# Designing an antibody Fv against a LysM protein

A proline set between a cysteine and a threonine, in a proline-rich loop, is the most distinctive residue of this site. The target is a peptidoglycan-binding LysM protein from Bacillota, possibly just one domain of it.

Target sequence: MGLDKHPPVIPPCPTGLFLEIAPGDTLYKIAKEQGVTVEAILALNPGLDPKNLQIGTFICLPLPKEPSRKT

Starting Fv: VH: EVKLEESGGGLVQPGGSMKLSCAASGFKYKNAQMDWVRQSPEKGLEWVAEIYDSQFWYATNYAESVKGRFTISRDDSRSVVYLQMNNLKPEDTGIYYCTGQSFQYWGQGTTLTVSS VL: DIVLTQSPASLAVSLGQRATISCRASESEGEGGIKVLNWFQQKAGQPPKFLIYAADELFSGVPARFSGSGSGTDFSLIIHPVEEDDTAVYFCQQTFQTSRTFGGGTKLEIK

Predicted starting complex, target first:
Amino acid sequence: MGLDKHPPVIPPCPTGLFLEIAPGDTLYKIAKEQGVTVEAILALNPGLDPKNLQIGTFICLPLPKEPSRKT
Amino acid sequence: EVKLEESGGGLVQPGGSMKLSCAASGFKYKNAQMDWVRQSPEKGLEWVAEIYDSQFWYATNYAESVKGRFTISRDDSRSVVYLQMNNLKPEDTGIYYCTGQSFQYWGQGTTLTVSS
Amino acid sequence: DIVLTQSPASLAVSLGQRATISCRASESEGEGGIKVLNWFQQKAGQPPKFLIYAADELFSGVPARFSGSGSGTDFSLIIHPVEEDDTAVYFCQQTFQTSRTFGGGTKLEIK
């Protein structure tokens, strides 16, 4: 099962920050861990279905937002 | 502070070879996609080659105009990216920039001139 | 390859006013639009600097007077208010895989 070679689809990624989808990942958990929003992830990954993440594929991550500092 | 410093440019005859180096510091180089981009008056800015980090097994891609002649590589222990250029042509003339983290960081460039 | 056509080739704008630079992509055949369009600033004698990614996201440290918009094949960089330090050539770039290309540049001068 995991031995089959999948053609790597390297998504266009203006940030150059990639994450490989692992079992159990959700965009919510990824966004929280990366300090970004689910909306920002979706904006960089057109056609990504948040309800059907394909394990072993790559997504493009946005740059983290500026750290929350009171201003 | 991010720094990218290219070296190795110069004058070479058509059909010759040259190797460029790019020393990187000030960012997480080992997690960064690195690229070479060249600039000339005739063609403007042209992407040349990319190399991904170890999570993508250092996958590489090349512009069609340089495929088979140029090889990008990296040495993560030294934080250096290389561009080996063979069978050089006059149209390869230009300023070669090393870029880091998907074009977010740029060096000052090194000039390659291919002329007889 | 996708050709990016910038317009105008040059413009002069008074201090404090608005500059708008356009970038148009030549094709969208099966490519899903150009959501990975970037903008760069290049001052004389310097390398390009990253300004905007993904059409409208500002890179770290870029002043809020820069903004980007557009989708599909038509994109704009907007600078408002324009300051003297903004004198430069501005380039758009699309970053689809091996078909990456840059626009021809737009020179901005401050009157």
């Amino acid at each position: 099962m995991g031995l089959d070679k999948h053609p790597p689809v390297i998504p266009p990624c203006p940030t150059g920050l990639f994450l490989e989808i692992a079992p159990g990942d959700t965009l919510y958990k990824i966004a929280k861990e990366q300090g970004v929003t689910v909306e920002a992830i979706l904006a960089l990954n057109p056609g990504l279905d948040p309800k059907n993440l394909q394990i072993g594929t790559f997504i493009c991550l946005p740059l983290p937002k500026e750290p929350s500092r009171k201003t | 502070e991010v720094k990218l410093e290219e070296s190795g440019g110069g004058l070479v005859q058509p059909g010759g070879s040259m190797k460029l180096s790019c020393a990187a510091s000030g960012f997480k180089y080992k997690n960064a996609q690195m690229d070479w981009v060249r600039q000339s008056p005739e063609k403007g800015l042209e992407w040349v080659a990319e190399i991904y980090d170890s999570q993508f097994w250092y996958a590489t891609n090349y512009a069609e105009s340089v495929k088979g002649r140029f090889t990008i590589s990296r040495d993560d222990s030294r934080s250096v990216v290389y561009l080996q250029m063979n069978n050089l042509k006059p149209e390869d003339t230009g300023i070669y920039y090393c870029t880091g983290q998907s074009f977010q960081y740029w060096g000052q460039g090194t000039t390659l001139t291919v002329s007889s | 390859d996708i050709v990016l056509t910038q317009s105008p080739a040059s413009l002069a704008v008074s201090l404090g006013q608005r500059a708008t630079i356009s970038c148009r992509a030549s094709e969208s055949e099966g490519e899903g639009g150009i959501k990975v369009l970037n903008w760069f600033q290049q001052k004389a004698g310097q390398p390009p600097k990253f300004l905007i990614y993904a059409a409208d996201e500002l890179f770290s440290g870029v002043p809020a007077r820069f903004s980007g918009s557009g989708s599909g094949t038509d994109f704009s960089l907007i600078i408002h208010p324009v300051e003297e330090d903004d004198t430069a050539v501005y380039f758009c770039q699309q970053t689809f895989q091996t078909s990456r290309t840059f626009g021809g540049g737009t020179k901005l001068e401050i009157k």

Every structure and outcome described here is computed, not measured. H: and L: mark the binder's heavy and light chains, and unprefixed residues are the target's. Numbering is sequential along each chain.

Initially, CDR-H2 covers Ile10, Phe18 and Phe58, CDR-H3 hydrogen-bonds to the backbone from Pro14 to Gly16, and the light chain meets Pro12, Pro14, Thr15 and Leu63. Each variant is compared with the baseline, the best design so far.

## 1. CDR-H2, H3, L1 and L3

The first variant has isoleucine in place of H:Phe56, which covers Phe18 and Phe58, and tyrosine in place of H:Ser102, which hydrogen-bonds to the Pro14 backbone. Isoleucine also replaces L:Val36, against Pro14, and tyrosine replaces L:Gln97, which has no stable contact. Predicted affinity is lower. No reliable pose emerges, though tyrosine may crowd the loop.

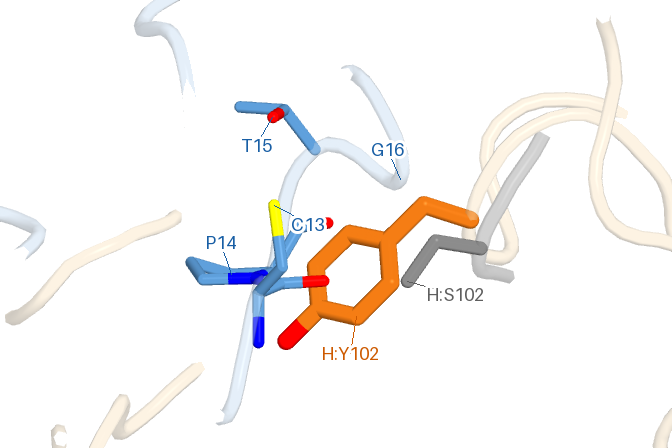
Tyrosine (orange) in place of H:Ser102 (gray), overlaid on the earlier pose beside target residues Cys13 to Gly16 (blue). Each close-up shows one of several predicted models, with close polar atoms joined by dashes; the description keeps to bonds found in a majority of the models.

## 2. CDR-H2

Arginine goes in place of H:Gln55, which grazes Phe58, and tyrosine in place of H:Phe56, on Phe18 and Phe58. The pair is expected to hurt badly. The binding mode is uncertain, but a charge and a hydroxyl may suit this aromatic patch poorly.

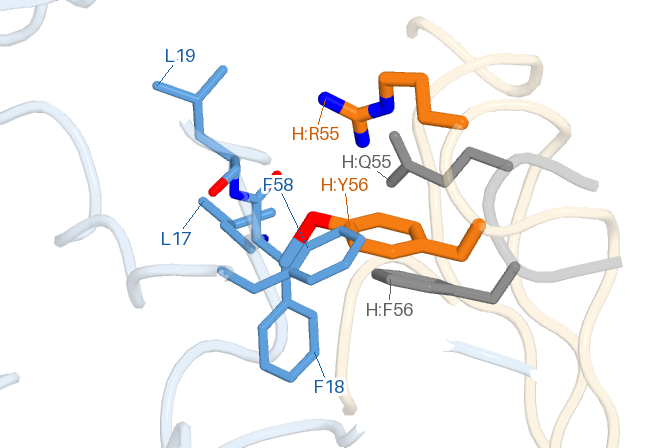
Arginine at H:55 and tyrosine at H:56, with Phe18 and Phe58.

## 3. CDR-H2, H3 and L3

Here leucine replaces H:Phe56 on the aromatic patch, and tyrosine replaces L:Phe96 on Pro12. Arginine stands in place of H:Gln104, which bonds to the Thr15 backbone and touches Leu63. The set is computed to be unfavorable, and no dependable pose identifies the cause.

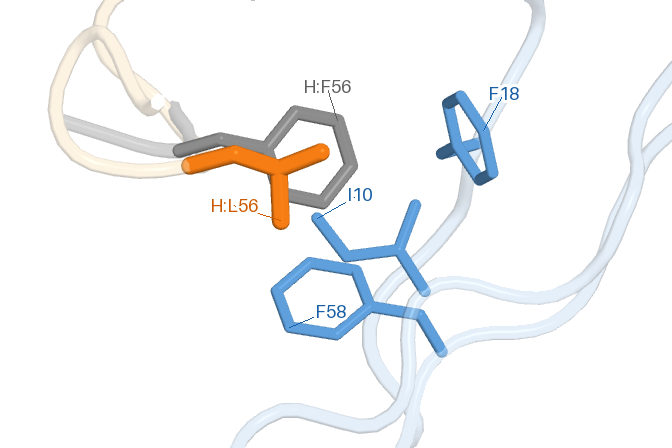
Leucine at H:56, overlaid on the earlier pose with Ile10, Phe18 and Phe58.

## 4. CDR-H2 and the light framework

Leucine appears in place of both H:Phe56, over Phe18 and Phe58, and L:Tyr53, which rests on Thr15 and Leu63 and hydrogen-bonds to the latter's backbone. Predicted affinity falls. The pose is unresolved, but leucine offers neither a flat ring nor a hydrogen-bonding side chain.

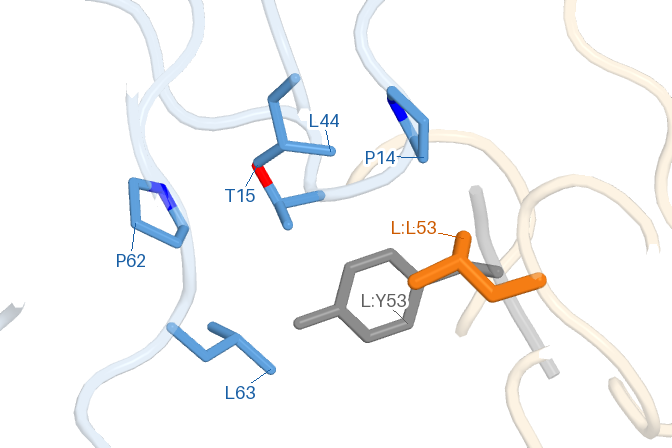
Leucine at L:53, with Pro14, Thr15, Leu44, Pro62 and Leu63.

## 5. CDR-H2 and the light loops

Phenylalanine takes the place of H:Tyr52, on Ile10 and Phe18. Lysine replaces L:Val36 on Pro14, tyrosine replaces L:Phe59 on Leu63, and valine replaces L:Phe96 on Pro12. Together they are expected to hurt. The complex is not placed with confidence, although a charge against proline is one plausible cost.

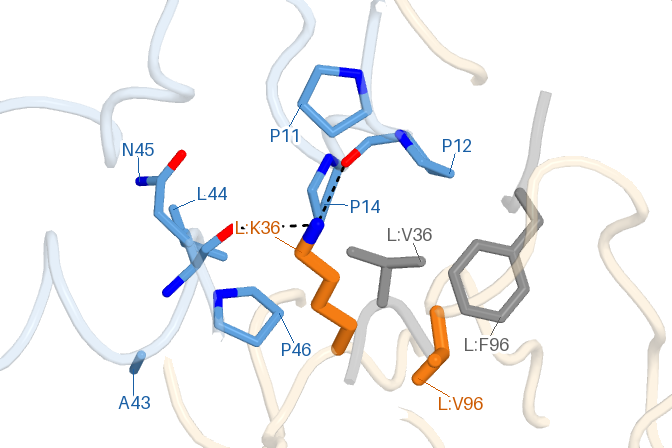
Lysine at L:36 and valine at L:96, with Pro12, Pro14, Leu44 and Pro46.

## 6. CDR-L1 and L3

This variant puts leucine in place of L:Val36, on Pro14, and serine in place of L:Thr95, which only brushes that proline. Tryptophan replaces L:Glu31, which has no regular partner. Predicted affinity is much higher, and all three enter the baseline.

L:Leu36 reaches Leu44 and Pro46, while L:Ser95 settles against Pro14. L:Phe50 also gains Pro14 and L:Tyr53 gains Pro62, although L:Phe96 leaves Pro12. L:Trp31 finds no lasting contact. Broader nonpolar packing probably contributes, but no substitution can be credited alone.

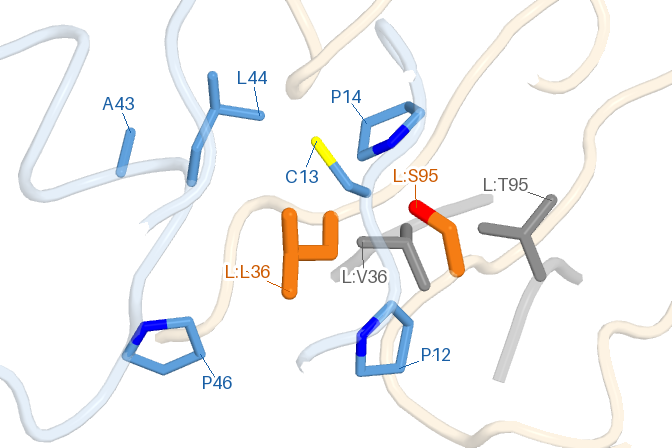
Leucine at L:36 and serine at L:95, with Pro12, Pro14, Leu44 and Pro46.

## 7. CDR-H2, H3 and L3

Asparagine comes in place of H:Trp57, which lies along His6, Pro7 and Pro8. Leucine replaces H:Gln104, bonded to the Thr15 backbone, and threonine replaces L:Ser95 on Pro14. Predicted affinity is about the same, so the baseline stands.

H:Asn57 loses the N-terminal contacts and L:Thr95 only skims the prolines, but H:Leu104 packs against Thr15 and Leu63. H:Gln101 shifts its backbone bond from Gly16 to Thr15. Gains and losses may cancel.

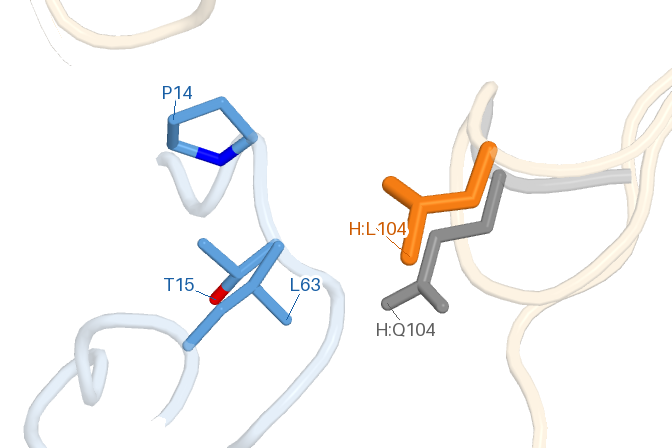
Leucine at H:104, with Pro14, Thr15 and Leu63.

## 8. Around CDR-L2

Arginine is tried in place of L:Tyr53, which contacts Thr15, Leu44, Pro62 and Leu63. Aspartate replaces L:Ala54, against Leu44, and lysine replaces L:Ser60, at the edge of Leu63. The result is computed to be strongly unfavorable. No trustworthy pose results, plausibly because three charges would face a largely nonpolar surface.

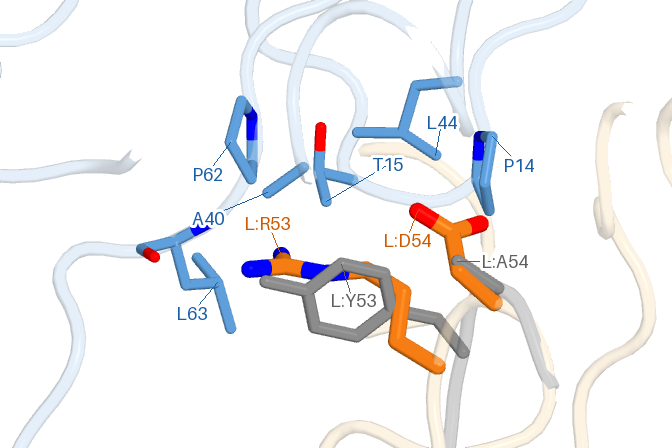
Arginine at L:53 and aspartate at L:54, overlaid on the earlier pose with Thr15, Leu44, Pro62 and Leu63.

## 9. CDR-L2 and L3

Tryptophan sits in place of L:Phe59, on Leu63, and phenylalanine in place of L:Thr98, which grazes Pro12. These are expected to hurt considerably. Either larger side chain might crowd the interface, but the pose is too uncertain to tell.

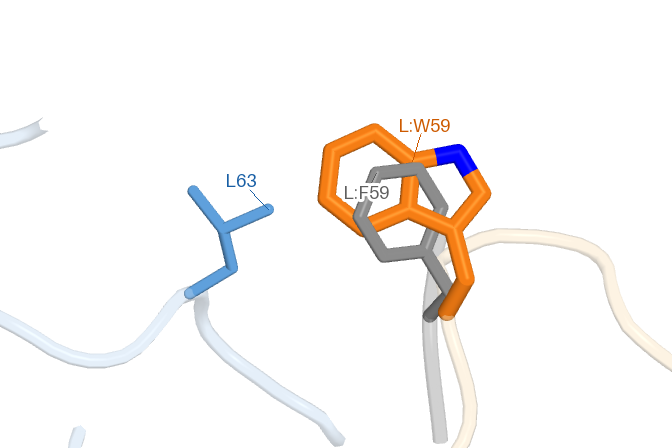
Tryptophan at L:59, with Leu63.

## 10. CDR-H2 and H3

Two hydroxyls are removed, with phenylalanine in place of H:Tyr52, on Ile10 and Phe18, and alanine in place of H:Ser102, now bonded to the Cys13 and Pro14 backbone. The pair is computed to be favorable and is carried forward.

H:Phe52 keeps both partners, while H:Ala102 lightly touches Cys13 through Gly16 without the hydrogen bonds. The contacts do not explain the gain, though burying fewer polar groups may cost less in displaced water.

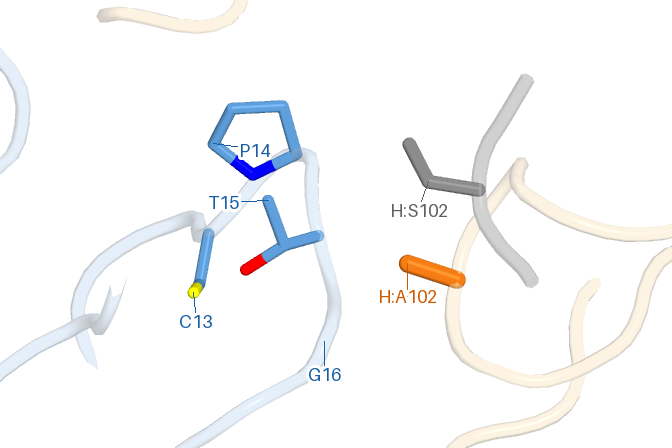
Alanine at H:102, with Cys13, Pro14, Thr15 and Gly16.

## 11. CDR-H2 and L3

Phenylalanine is set in place of H:Trp57, now just reaching Pro8. Asparagine replaces L:Ser95 on Pro14, and threonine replaces L:Arg100, which brushes Pro12 and Cys13. Predicted affinity drops sharply.

L:Asn95 bonds to the Cys13 backbone, but the other two make no consistent contact. H:Gln104 loses its packing on Thr15, L:Phe50 on Pro14 and L:Phe96 on Pro46. The new bond apparently cannot repay these losses.

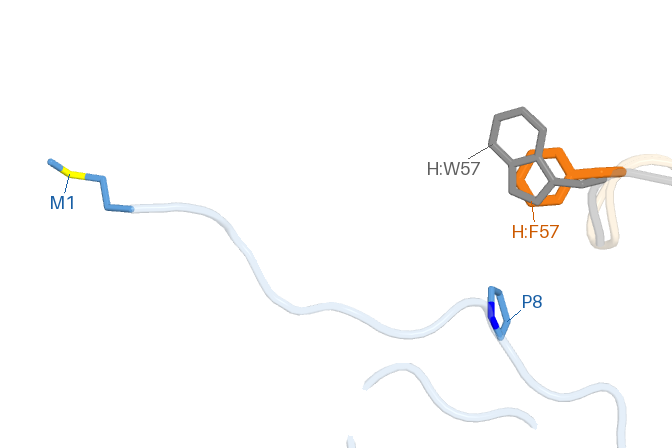
Phenylalanine at H:57, with Met1 and Pro8.

## 12. CDR-H1, L1 and L3

The substitutions are isoleucine in place of H:Gln33, which skims Cys13, Gly16 and Phe18, valine in place of the noncontacting L:Glu29, and tyrosine in place of L:Thr98, beside Pro12. They are computed to be highly unfavorable, with no reliable pose. As in variant 9, a ring at L:98 may not fit.

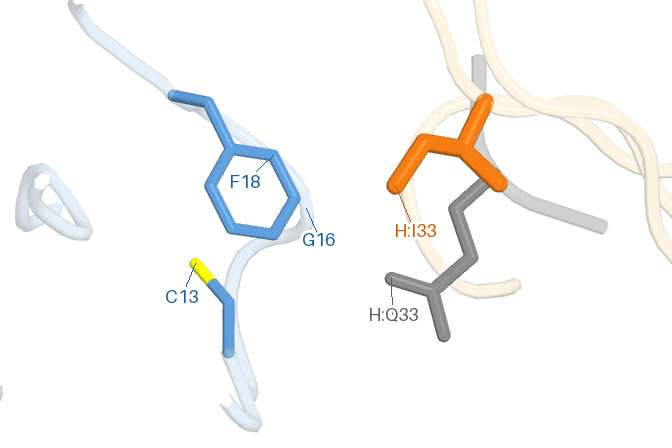
Isoleucine at H:33, with Cys13, Gly16 and Phe18.

## 13. CDR-H1, L2 and L3

Leucine goes in place of L:Phe59, on Leu63, and isoleucine in place of L:Ser95, on Pro14. Threonine replaces H:Lys28 and proline replaces L:Ser99, neither of which has a steady partner. The combination is expected to help and becomes the baseline.

L:Ile95 spans Pro12, Cys13 and Pro14, L:Leu59 keeps Leu63, and the other two remain out of contact. L:Leu36 gains Pro12 but loses Leu44, and L:Tyr53 adds Pro14. H:Gln101 adds a Thr15 backbone bond, although CDR-H3 loses packing on Thr15 and Leu17. Closer enclosure of the prolines may contribute, as may proline stiffening CDR-L3.

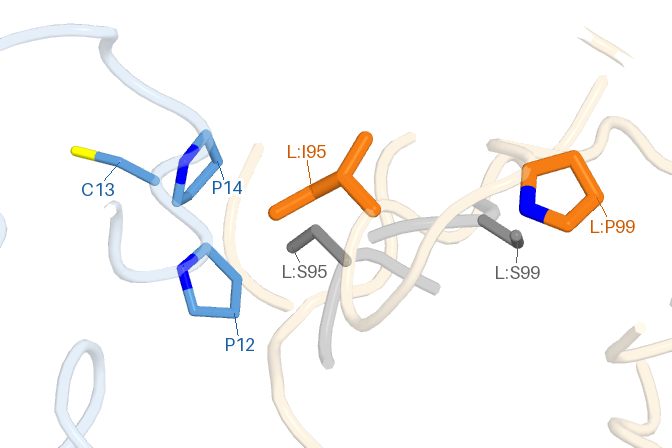
Isoleucine at L:95 and proline at L:99, with Pro12, Cys13 and Pro14.

## 14. CDR-H2 and H3

Methionine stands in place of H:Gln55, now against Phe58, and arginine in place of H:Gln104, bonded to the Thr15 backbone. Predicted affinity is lower.

H:Met55 keeps Phe58. H:Arg104 lies against Leu63 without the backbone bond, and H:Gln101 loses its bonds to Thr15 and Gly16. Disruption of this network is the likely cost.

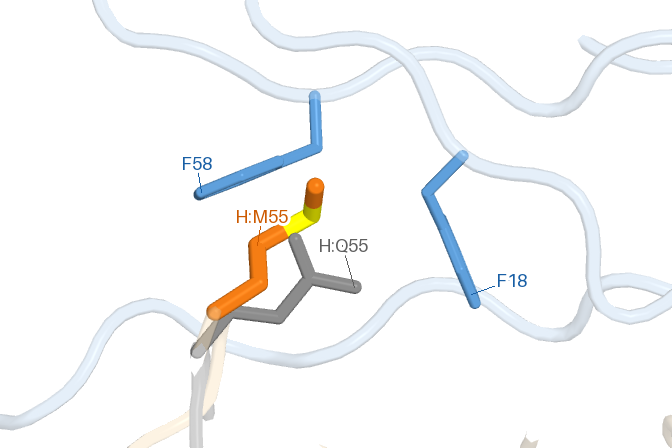
Methionine at H:55, with Phe18 and Phe58.

## 15. CDR-L1 and L3

Alanine is used in place of both L:Gly33, which has no stable contact, and L:Ile95, which covers Pro12 to Pro14. The change is computed to be roughly neutral and is not kept.

L:Ala33 stays out of contact and L:Ala95 merely grazes Cys13, but L:Phe96 picks up Pro12, perhaps compensating. Isoleucine alone therefore seems unlikely to explain variant 13.

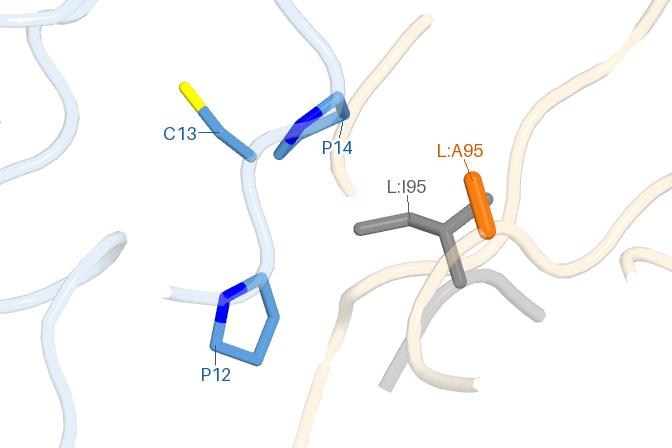
Alanine at L:95, with Pro12, Cys13 and Pro14.

## 16. CDR-H2, H3 and L1

Arginine comes in place of H:Trp57, now stretched along Lys5 to Pro8, and glycine in place of H:Gln101, bonded to the Thr15 and Gly16 backbone. Threonine replaces the noncontacting L:Gly33. The set is expected to hurt.

H:Arg57 only brushes His6, H:Gly101 only brushes Thr15, and L:Thr33 finds no partner. Since variant 7 tolerates losing the tryptophan, the missing backbone bonds may matter more.

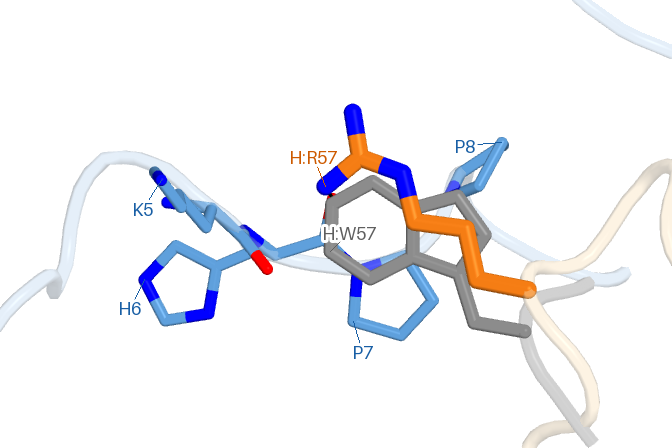
Arginine at H:57, with Lys5, His6, Pro7 and Pro8.

## 17. CDR-H2, L1 and the light framework

Methionine takes the place of H:Phe56, on Pro8, Ile10, Phe18 and Phe58, and tyrosine replaces H:Trp57, along Lys5 to Pro8. Glutamate replaces L:Leu36, on Pro12 and Pro14, and glycine replaces L:Tyr53, on Pro14, Thr15, Leu44 and Leu63. Predicted affinity is far lower. No convincing pose forms, probably because both chains give up nonpolar packing at once.

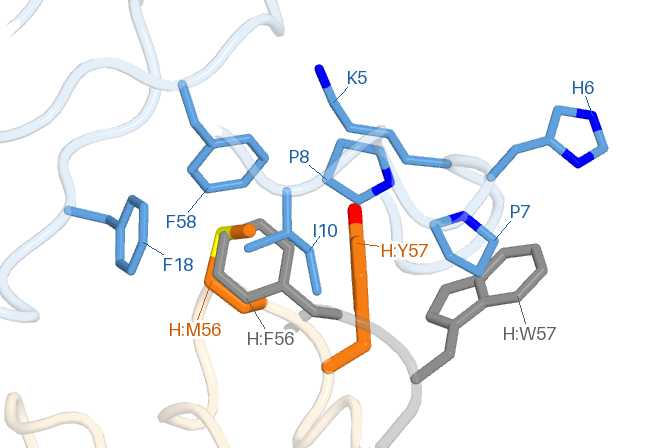
Methionine at H:56 and tyrosine at H:57, with Lys5 to Pro8, Ile10, Phe18 and Phe58.

## What this target wants

Variant 13 is the best design, and it retains the gains of variants 6 and 10. Its predicted affinity is much higher than that of the starting Fv, and its modelled interface is moderately confident.

Final Fv: VH: EVKLEESGGGLVQPGGSMKLSCAASGFTYKNAQMDWVRQSPEKGLEWVAEIFDSQFWYATNYAESVKGRFTISRDDSRSVVYLQMNNLKPEDTGIYYCTGQAFQYWGQGTTLTVSS VL: DIVLTQSPASLAVSLGQRATISCRASESEGWGGIKLLNWFQQKAGQPPKFLIYAADELLSGVPARFSGSGSGTDFSLIIHPVEEDDTAVYFCQQIFQTPRTFGGGTKLEIK

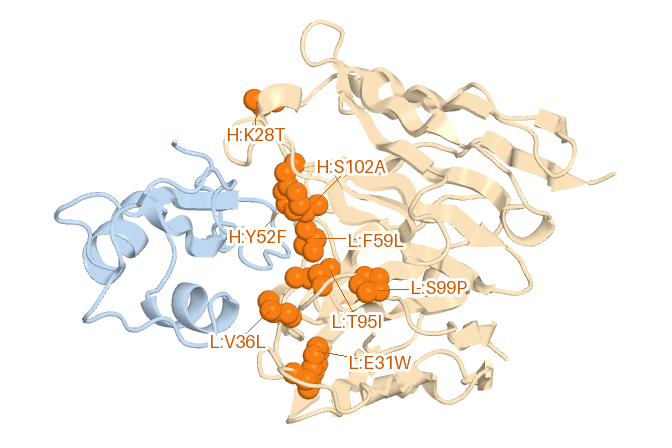
The final complex, with the target pale blue, the binder pale orange and side chains that differ from the start as orange spheres.

The predictions favor nonpolar cover on either side of a few backbone hydrogen bonds. On the heavy side, phenylalanines at H:52 and H:56 cover Ile10 and Phe18, with H:Phe56 extending to Pro8 and Phe58. On the light side, L:Tyr53 bridges Pro14, Thr15, Leu44 and Leu63 and bonds to the Leu63 backbone. Every variant replacing H:Phe56 or L:Tyr53 is computed to be unfavorable, though neither is changed alone.

Between them, the models favor H:Gln101 bonding to Thr15 and Gly16, a small residue at H:102, and glutamine at H:104, where leucine also seems tolerated. Leucine suits L:36 against the prolines and L:59 against Leu63. L:95 appears to accept isoleucine or a small side chain, and the N-terminal contacts of H:Trp57 may be dispensable.

With the caution that all these substitutions come in combinations, the predictions argue against charges at L:36, L:53 and L:54, arginine at H:104, rings at L:98, side chains larger than phenylalanine at L:59, and trading broad packing around Pro14 for a single hydrogen bond.